# Shaping a minibinder for a DUF5675 protein

The target is a DUF5675 domain-containing protein from Bacteroidota, possibly just one domain of it. Its site combines basic side chains with aromatic rings, spread over strands, loops and a helical stretch.

Target sequence: MELQLTRTYHPNGTNGILLFNGTELCKTVELPWKNNQPRVSCIPEGQYRLRRRHSPRFKAHFEVMEVKDRKYILFHAANDAGKELRGCIAPVLQHTGEGKGSSSRAALEKMIDRLYPLLDNGNVITLTIKNAES

The starting binder, 69 residues long: MKYTAEDLIKIAERYGSEYPDSLYAMYEDIAKDPSIELIEEAIEILEELGDEKYSESLEILRALLKEKQ

Structure prediction before any mutation:
Amino acid sequence: MELQLTRTYHPNGTNGILLFNGTELCKTVELPWKNNQPRVSCIPEGQYRLRRRHSPRFKAHFEVMEVKDRKYILFHAANDAGKELRGCIAPVLQHTGEGKGSSSRAALEKMIDRLYPLLDNGNVITLTIKNAES
Amino acid sequence: MKYTAEDLIKIAERYGSEYPDSLYAMYEDIAKDPSIELIEEAIEILEELGDEKYSESLEILRALLKEKQ
Repeated sequence: MELQLTRTYHPNGTNGILLFNGTELCKTVELPWKNNQPRVSCIPEGQYRLRRRHSPRFKAHFEVMEVKDRKYILFHAANDAGKELRGCIAPVLQHTGEGKGSSSRAALEKMIDRLYPLLDNGNVITLTIKNAES
Repeated sequence: MKYTAEDLIKIAERYGSEYPDSLYAMYEDIAKDPSIELIEEAIEILEELGDEKYSESLEILRALLKEKQ
């Protein structure tokens, strides 16, 4: 099961398209790339395992596992990466600017509806993050 | 003075979205199922940051660690 995040890097944020088995599921917003510096950078390109997570603040969401030198990198709802993210990834339905989008909670619900049943059945979901220009 | 992991969450809530989401998530896990390793890791992160706004949280984490040992 493959989830693919193709990114476009901008000075004020990183905008992405999230594909599930080749079909767009939603879009994403993240912080700019700053050499994986904690709390100011999006995470490195590469492959990661995804798991479901639930908490009082973030409710149903996801964690990106085993990121080099990072912990607790989540997919959680947010429309403005610069204001609301410190390294995590926010699903959105549309981009509205660099690192900005809309309807993040609805986008997260699409991820949950599609992916939670697969994870609950014991499937491994691999997130591959890459540059759209590569 | 007696501290709980809920005090970490209350402090983080005062900062709203300015508080690092990953640290907030770490505090939630500490509150749910505390471990020496996780508490020590949180302390290391806050010490590395060195920002005065984390000083209350450091005090709480150190007290929680002492209770665990």

All structures and outcomes here are computed, and none is measured. Each variant is made from the working design, the best so far, and compared with it.

## Helices 2 and 3 and the leading loop

Problem 1. Binder loop residue E18 grazes the target's R86, and L38 in helix 3 grazes its Y72. What do E18K and L38P do?

Solution. Predicted binding falls sharply, with no reliable placement on the target. Proline may disrupt helix 3, or lysine may repel R86.

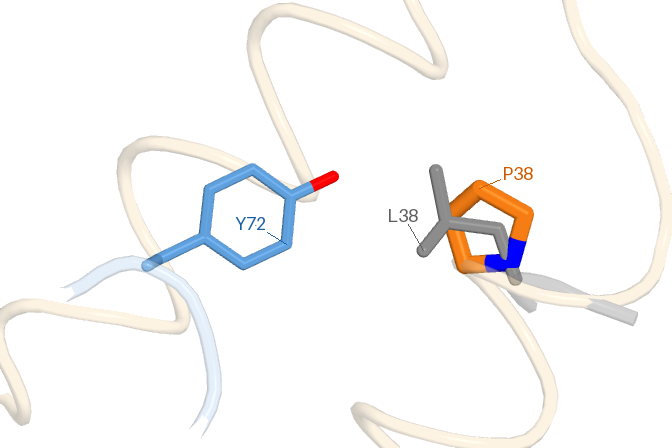
L38P near target Y72, overlaid on the earlier pose, with old side chains gray, new ones orange and target residues blue. Here and below, any dashes link polar atoms that lie close in one sampled model; the discussion ignores those that don't recur across predictions.

Problem 2. In helix 2, D21 nestles among the target's F58, H76, L85, R86 and C88, while A25 touches its R53 and Y72. E41 in helix 3 pairs with target K71. How do D21I, A25V and E41F fare?

Solution. They come out far behind in the prediction, without a dependable pose. Isoleucine cannot make D21's hydrogen bonds to H76 and the R86 backbone, though any of the changes could be responsible.

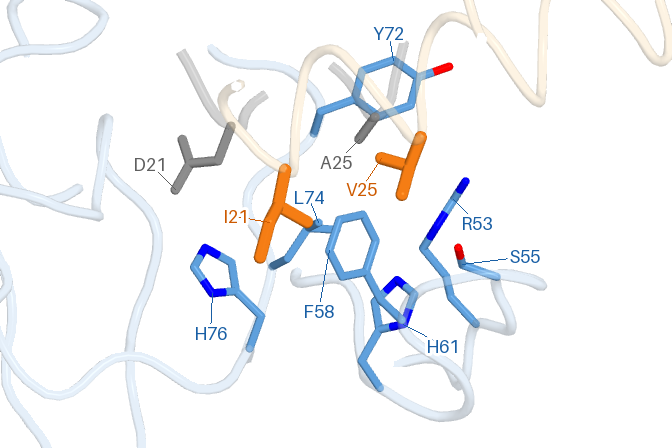
D21I and A25V with target F58, Y72 and H76.

Problem 3. Loop residue S17 rests on the target's E84, and L49 in helix 3 on its R39. What follows from S17T and L49S?

Solution. Predicted binding is improved, and this becomes the working design. T17 adds a hydrogen bond to the target's K83 backbone, while S49 only brushes R39. The bond may help, but neither change is tested alone.

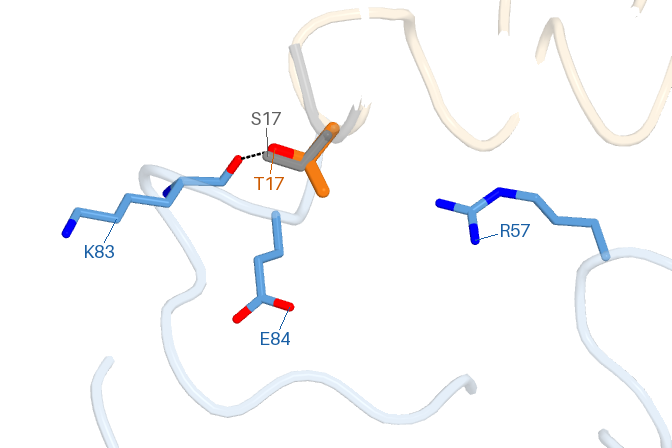
S17T beside target K83 and E84.

Problem 4. T17 touches the target's K83 and E84; in helix 2, S22 lies against its Y72 and Y24 against its R57. What about T17S, S22D and Y24W?

Solution. Computed binding goes up, and all three are carried forward. S17 gives up the hydrogen bond, but D22 forms a salt bridge with target R39, and W24 covers both R57 and F58. Binder L23 also meets R39. The charge pair and broader ring plausibly share the credit.

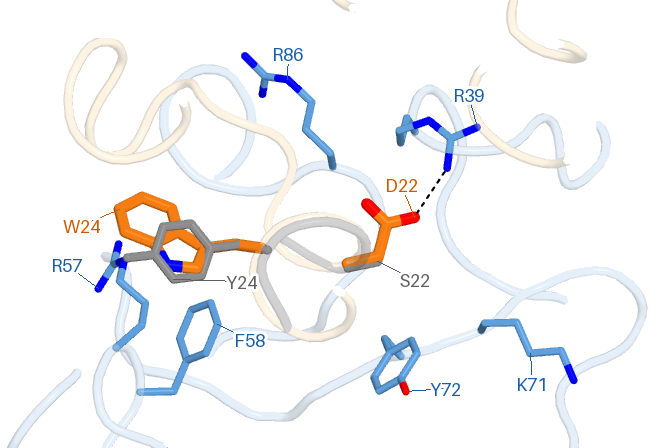
S22D and Y24W among target R39, R57, F58 and Y72.

## Position 20 and the acidic side chains

Problem 5. Loop residue P20 sits against the target's R39 and R86, and E41 pairs with its K71. What happens with P20V and E41D?

Solution. The variant is predicted to bind much worse and has no trustworthy pose. Valine may loosen the loop, or the shorter aspartate may fall short of K71.

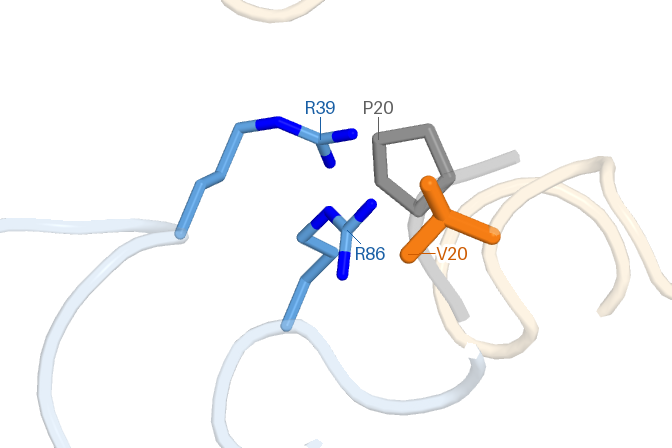
P20V beside target R39 and R86.

Problem 6. S17 skims the target's R57, K83 and E84. In helix 2, E28 hydrogen-bonds to its S55 and R57 backbone, and D29 engages its R53 and Y72. How do S17D, E28K and D29A compare?

Solution. Together they are expected to hurt badly, and the binder's position becomes uncertain. Reversing one negative charge and removing another probably suits this arginine-rich surface poorly.

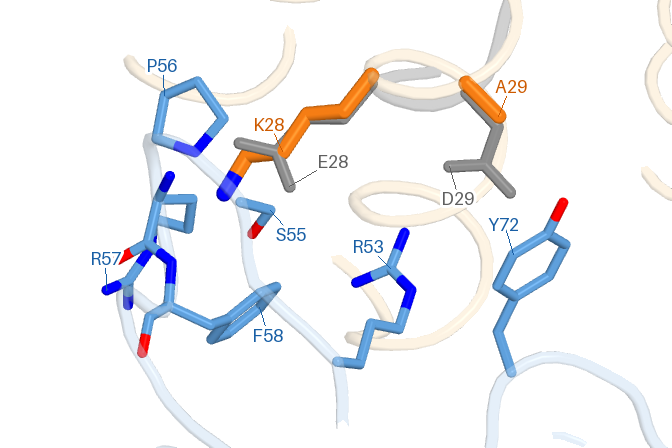
E28K and D29A, overlaid on the earlier pose, near target R53, S55, R57 and Y72.

Problem 7. E28 holds the target's S55 and R57, E41 holds its K71, and loop residue Y54 grazes its R39. What do E28Q, E41S and Y54D bring?

Solution. Predicted binding is greatly reduced, with no convincing pose. Glutamine keeps glutamate's size but not its charge, and serine cannot form a salt bridge; either loss might matter.

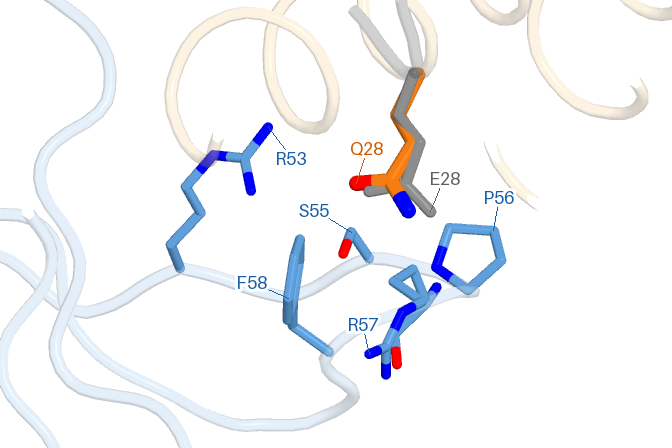
E28Q, overlaid on the earlier pose, near target S55 and R57.

Problem 8. S17 lies near the target's E84, P20 against its R39 and R86, and E28 at its S55 and R57. What of S17T, P20I and E28R?

Solution. This variant lands far behind in the prediction, lacking a reliable pose. T17 has already appeared in an improved design, so suspicion falls on the lost proline or the positive charge facing R57.

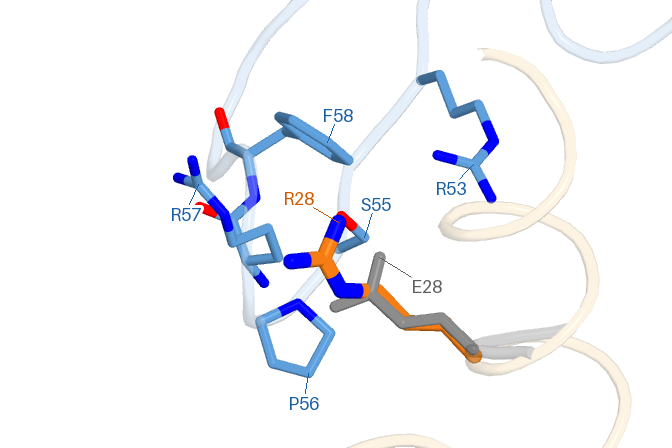
E28R, overlaid on the earlier pose, near target S55 and R57.

## The H76 pocket and the nearby loop

Problem 9. S17 skims the target's R57 and E84, and D21 hydrogen-bonds to its H76 and R86 backbone. What do S17D and D21E do?

Solution. Computed binding goes down. D17 pairs with R57 but sits near the like-charged E84. E21 keeps aspartate's contacts, while binder W24 loses target F58. Perhaps the longer side chain nudges helix 2.

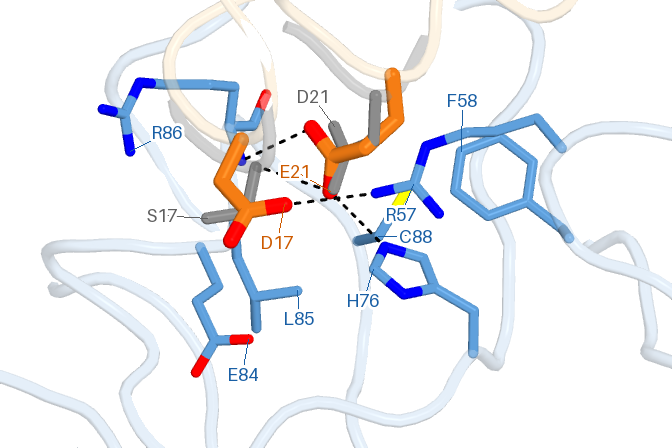
D21E and S17D with target R57, H76, E84 and R86.

Problem 10. D21 bonds to the target's H76, E28 to its S55 and R57, and Y54 brushes its R39. How do D21E, E28D and Y54F fare?

Solution. They are expected to hurt considerably. E21 leaves H76 and bonds to the R86 and C88 backbone, D28 only grazes target S55 and P56, and F54 makes no lasting contact. Binder L23 loses R39, and W24 loses F58. Both acids keep their charge, suggesting that length matters too.

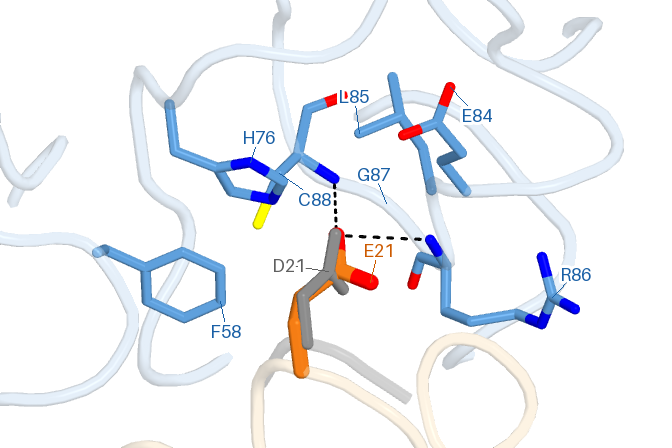
D21E among target H76, R86 and C88.

Problem 11. D21 occupies the target's H76 pocket, and M26 in helix 2 leans on its Y72. What follows from D21E and M26A?

Solution. Predicted binding drops steeply. E21 trades its H76 hydrogen bond for one to the C88 backbone. A26 still touches Y72, but binder D22 no longer packs there, and W24 again loses F58. That loss recurs in every D21E variant, hinting that glutamate shifts the helix.

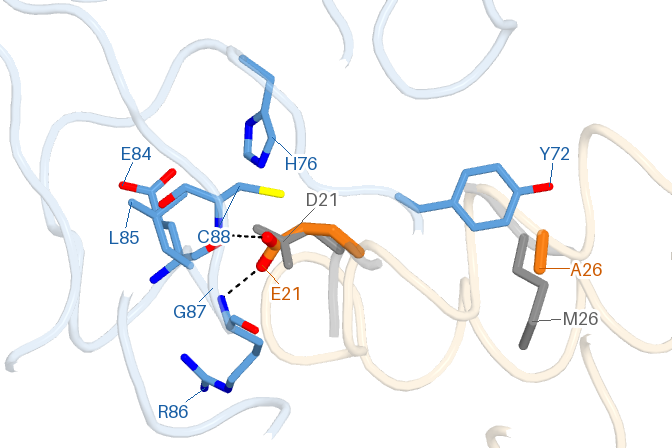
D21E and M26A with target Y72, H76 and C88.

Problem 12. S17 makes only glancing contact with the target's R57, K83 and E84. What does S17E do alone?

Solution. It is predicted to bind better and becomes the working design. E17 sits near the like-charged E84, and binder I45 now touches target K71. The local contacts do not explain the gain; extra negative charge may suit the broadly basic site.

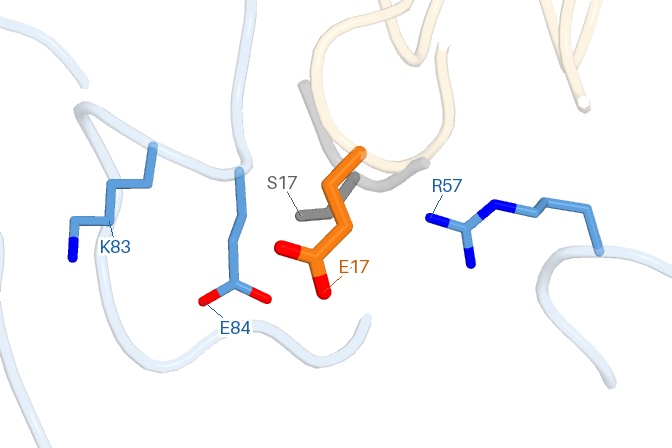
S17E near target R57, K83 and E84.

## Along helix 2 and its neighbours

Problem 13. E28 grips the target's S55 and R57, K32 in helix 2 has no lasting partner, and E41 pairs with target K71. What about E28Q, K32Y and E41K?

Solution. Computed binding falls a long way, and no dependable pose emerges. Neutralizing E28 and setting lysine opposite K71 are both plausible causes.

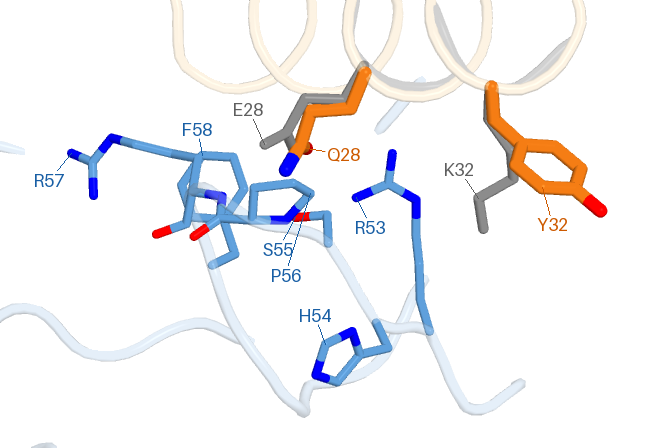
E28Q and K32Y, overlaid on the earlier pose, near target S55 and R57.

Problem 14. P20 rests against the target's R39 and R86. How does P20E compare?

Solution. It comes out far behind in the prediction. E20 touches both arginines without forming a salt bridge, and binder I45 loses target K71. With the valine and isoleucine variants, this suggests that proline's rigid ring shapes the entry to helix 2.

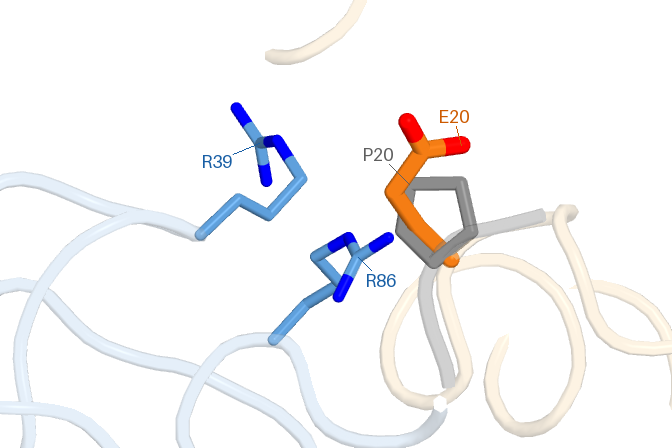
P20E beside target R39 and R86.

Problem 15. L23 in helix 2 touches the target's R39, and E41 pairs with its K71. What do L23K and E41I bring?

Solution. The pair is expected to hurt severely, leaving the pose uncertain. Lysine may repel R39, and isoleucine forfeits the salt bridge.

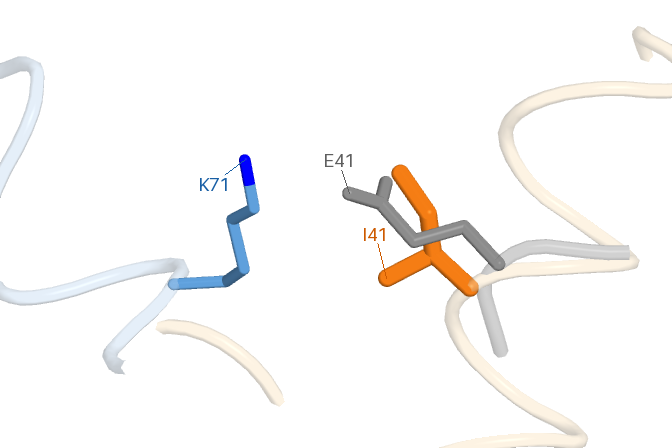
E41I, overlaid on the earlier pose, near target K71.

Problem 16. E28 hydrogen-bonds to the target's S55 and R57 backbone. What happens with E28Y alone?

Solution. Predicted binding is sharply reduced, without a credible pose. Given the other replacements here, the spot seems to need both glutamate's charge and its reach.

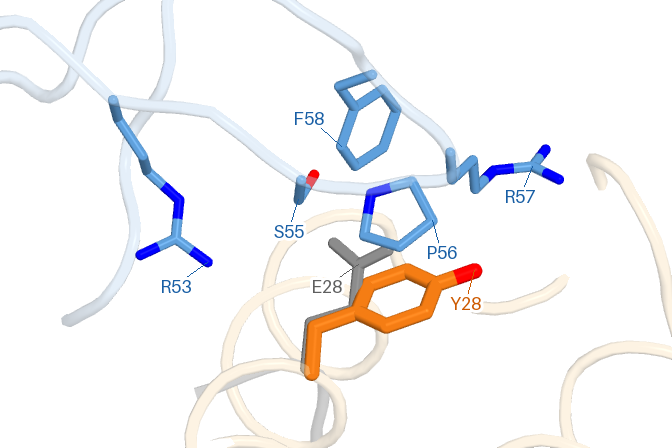
E28Y near target S55 and R57.

Problem 17. A25 lies against the target's Y72, and its backbone hydrogen-bonds to target R53. What does A25P do?

Solution. The variant is predicted to bind far worse and finds no reliable placement. Proline probably distorts helix 2 and crowds a close contact.

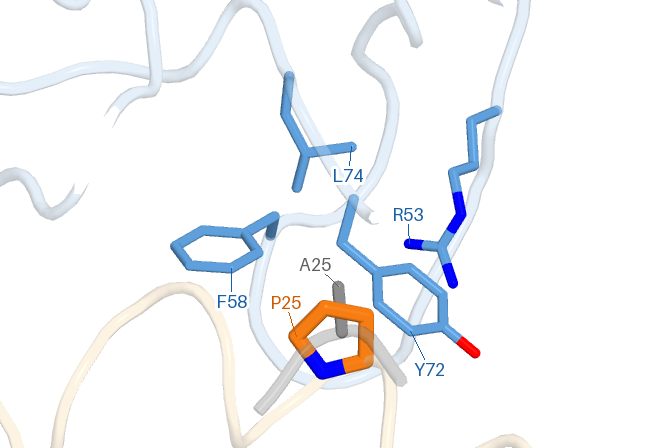
A25P near target R53 and Y72.

Problem 18. E17 sits near the target's E84, A25 meets its R53 and Y72, and K32 has no steady partner. How do E17R, A25V and K32L fare?

Solution. Computed binding goes down heavily. R17 gains a salt bridge with E84, and L32 stays out of contact. V25 touches target F58 and Y72 but loses the R53 bond, while binder D21 loses its packing against target H76, L85 and R86. Valine's bulk may prop the helix away.

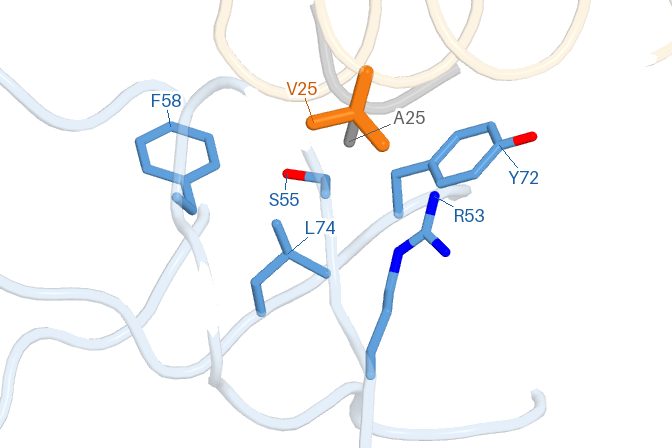
A25V among target R53, F58 and Y72.

## The whole interface

The best design is variant 12, carrying S17E, S22D, Y24W and L49S. It is predicted to bind far better than the start, with a confidently modelled interface.

Final sequence: MKYTAEDLIKIAERYGEEYPDDLWAMYEDIAKDPSIELIEEAIEILEESGDEKYSESLEILRALLKEKQ

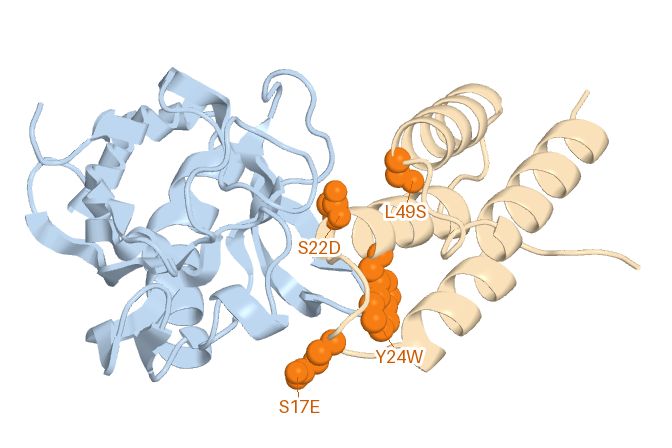
The final complex, target pale blue and binder pale orange, with side chains that differ from the start as orange spheres.

The predictions favor an acidic helix 2 lying close to the target. They prefer short aspartate at binder position 21 for the target's H76 and R86 backbone, and longer glutamate at 28 for its S55 and R57. Binder D22, D29 and E41 pair with target R39, R53 and K71, respectively, though none is tested alone.

They also favor proline at 20, small alanine at 25, and glutamate over serine at 17. Tryptophan at 24 spans target R57 and F58, while M26 rests on target Y72. The changes to avoid appear to be proline within helices, extra bulk at 25, positive charges facing basic target residues, and altered acid lengths at 21 or 28.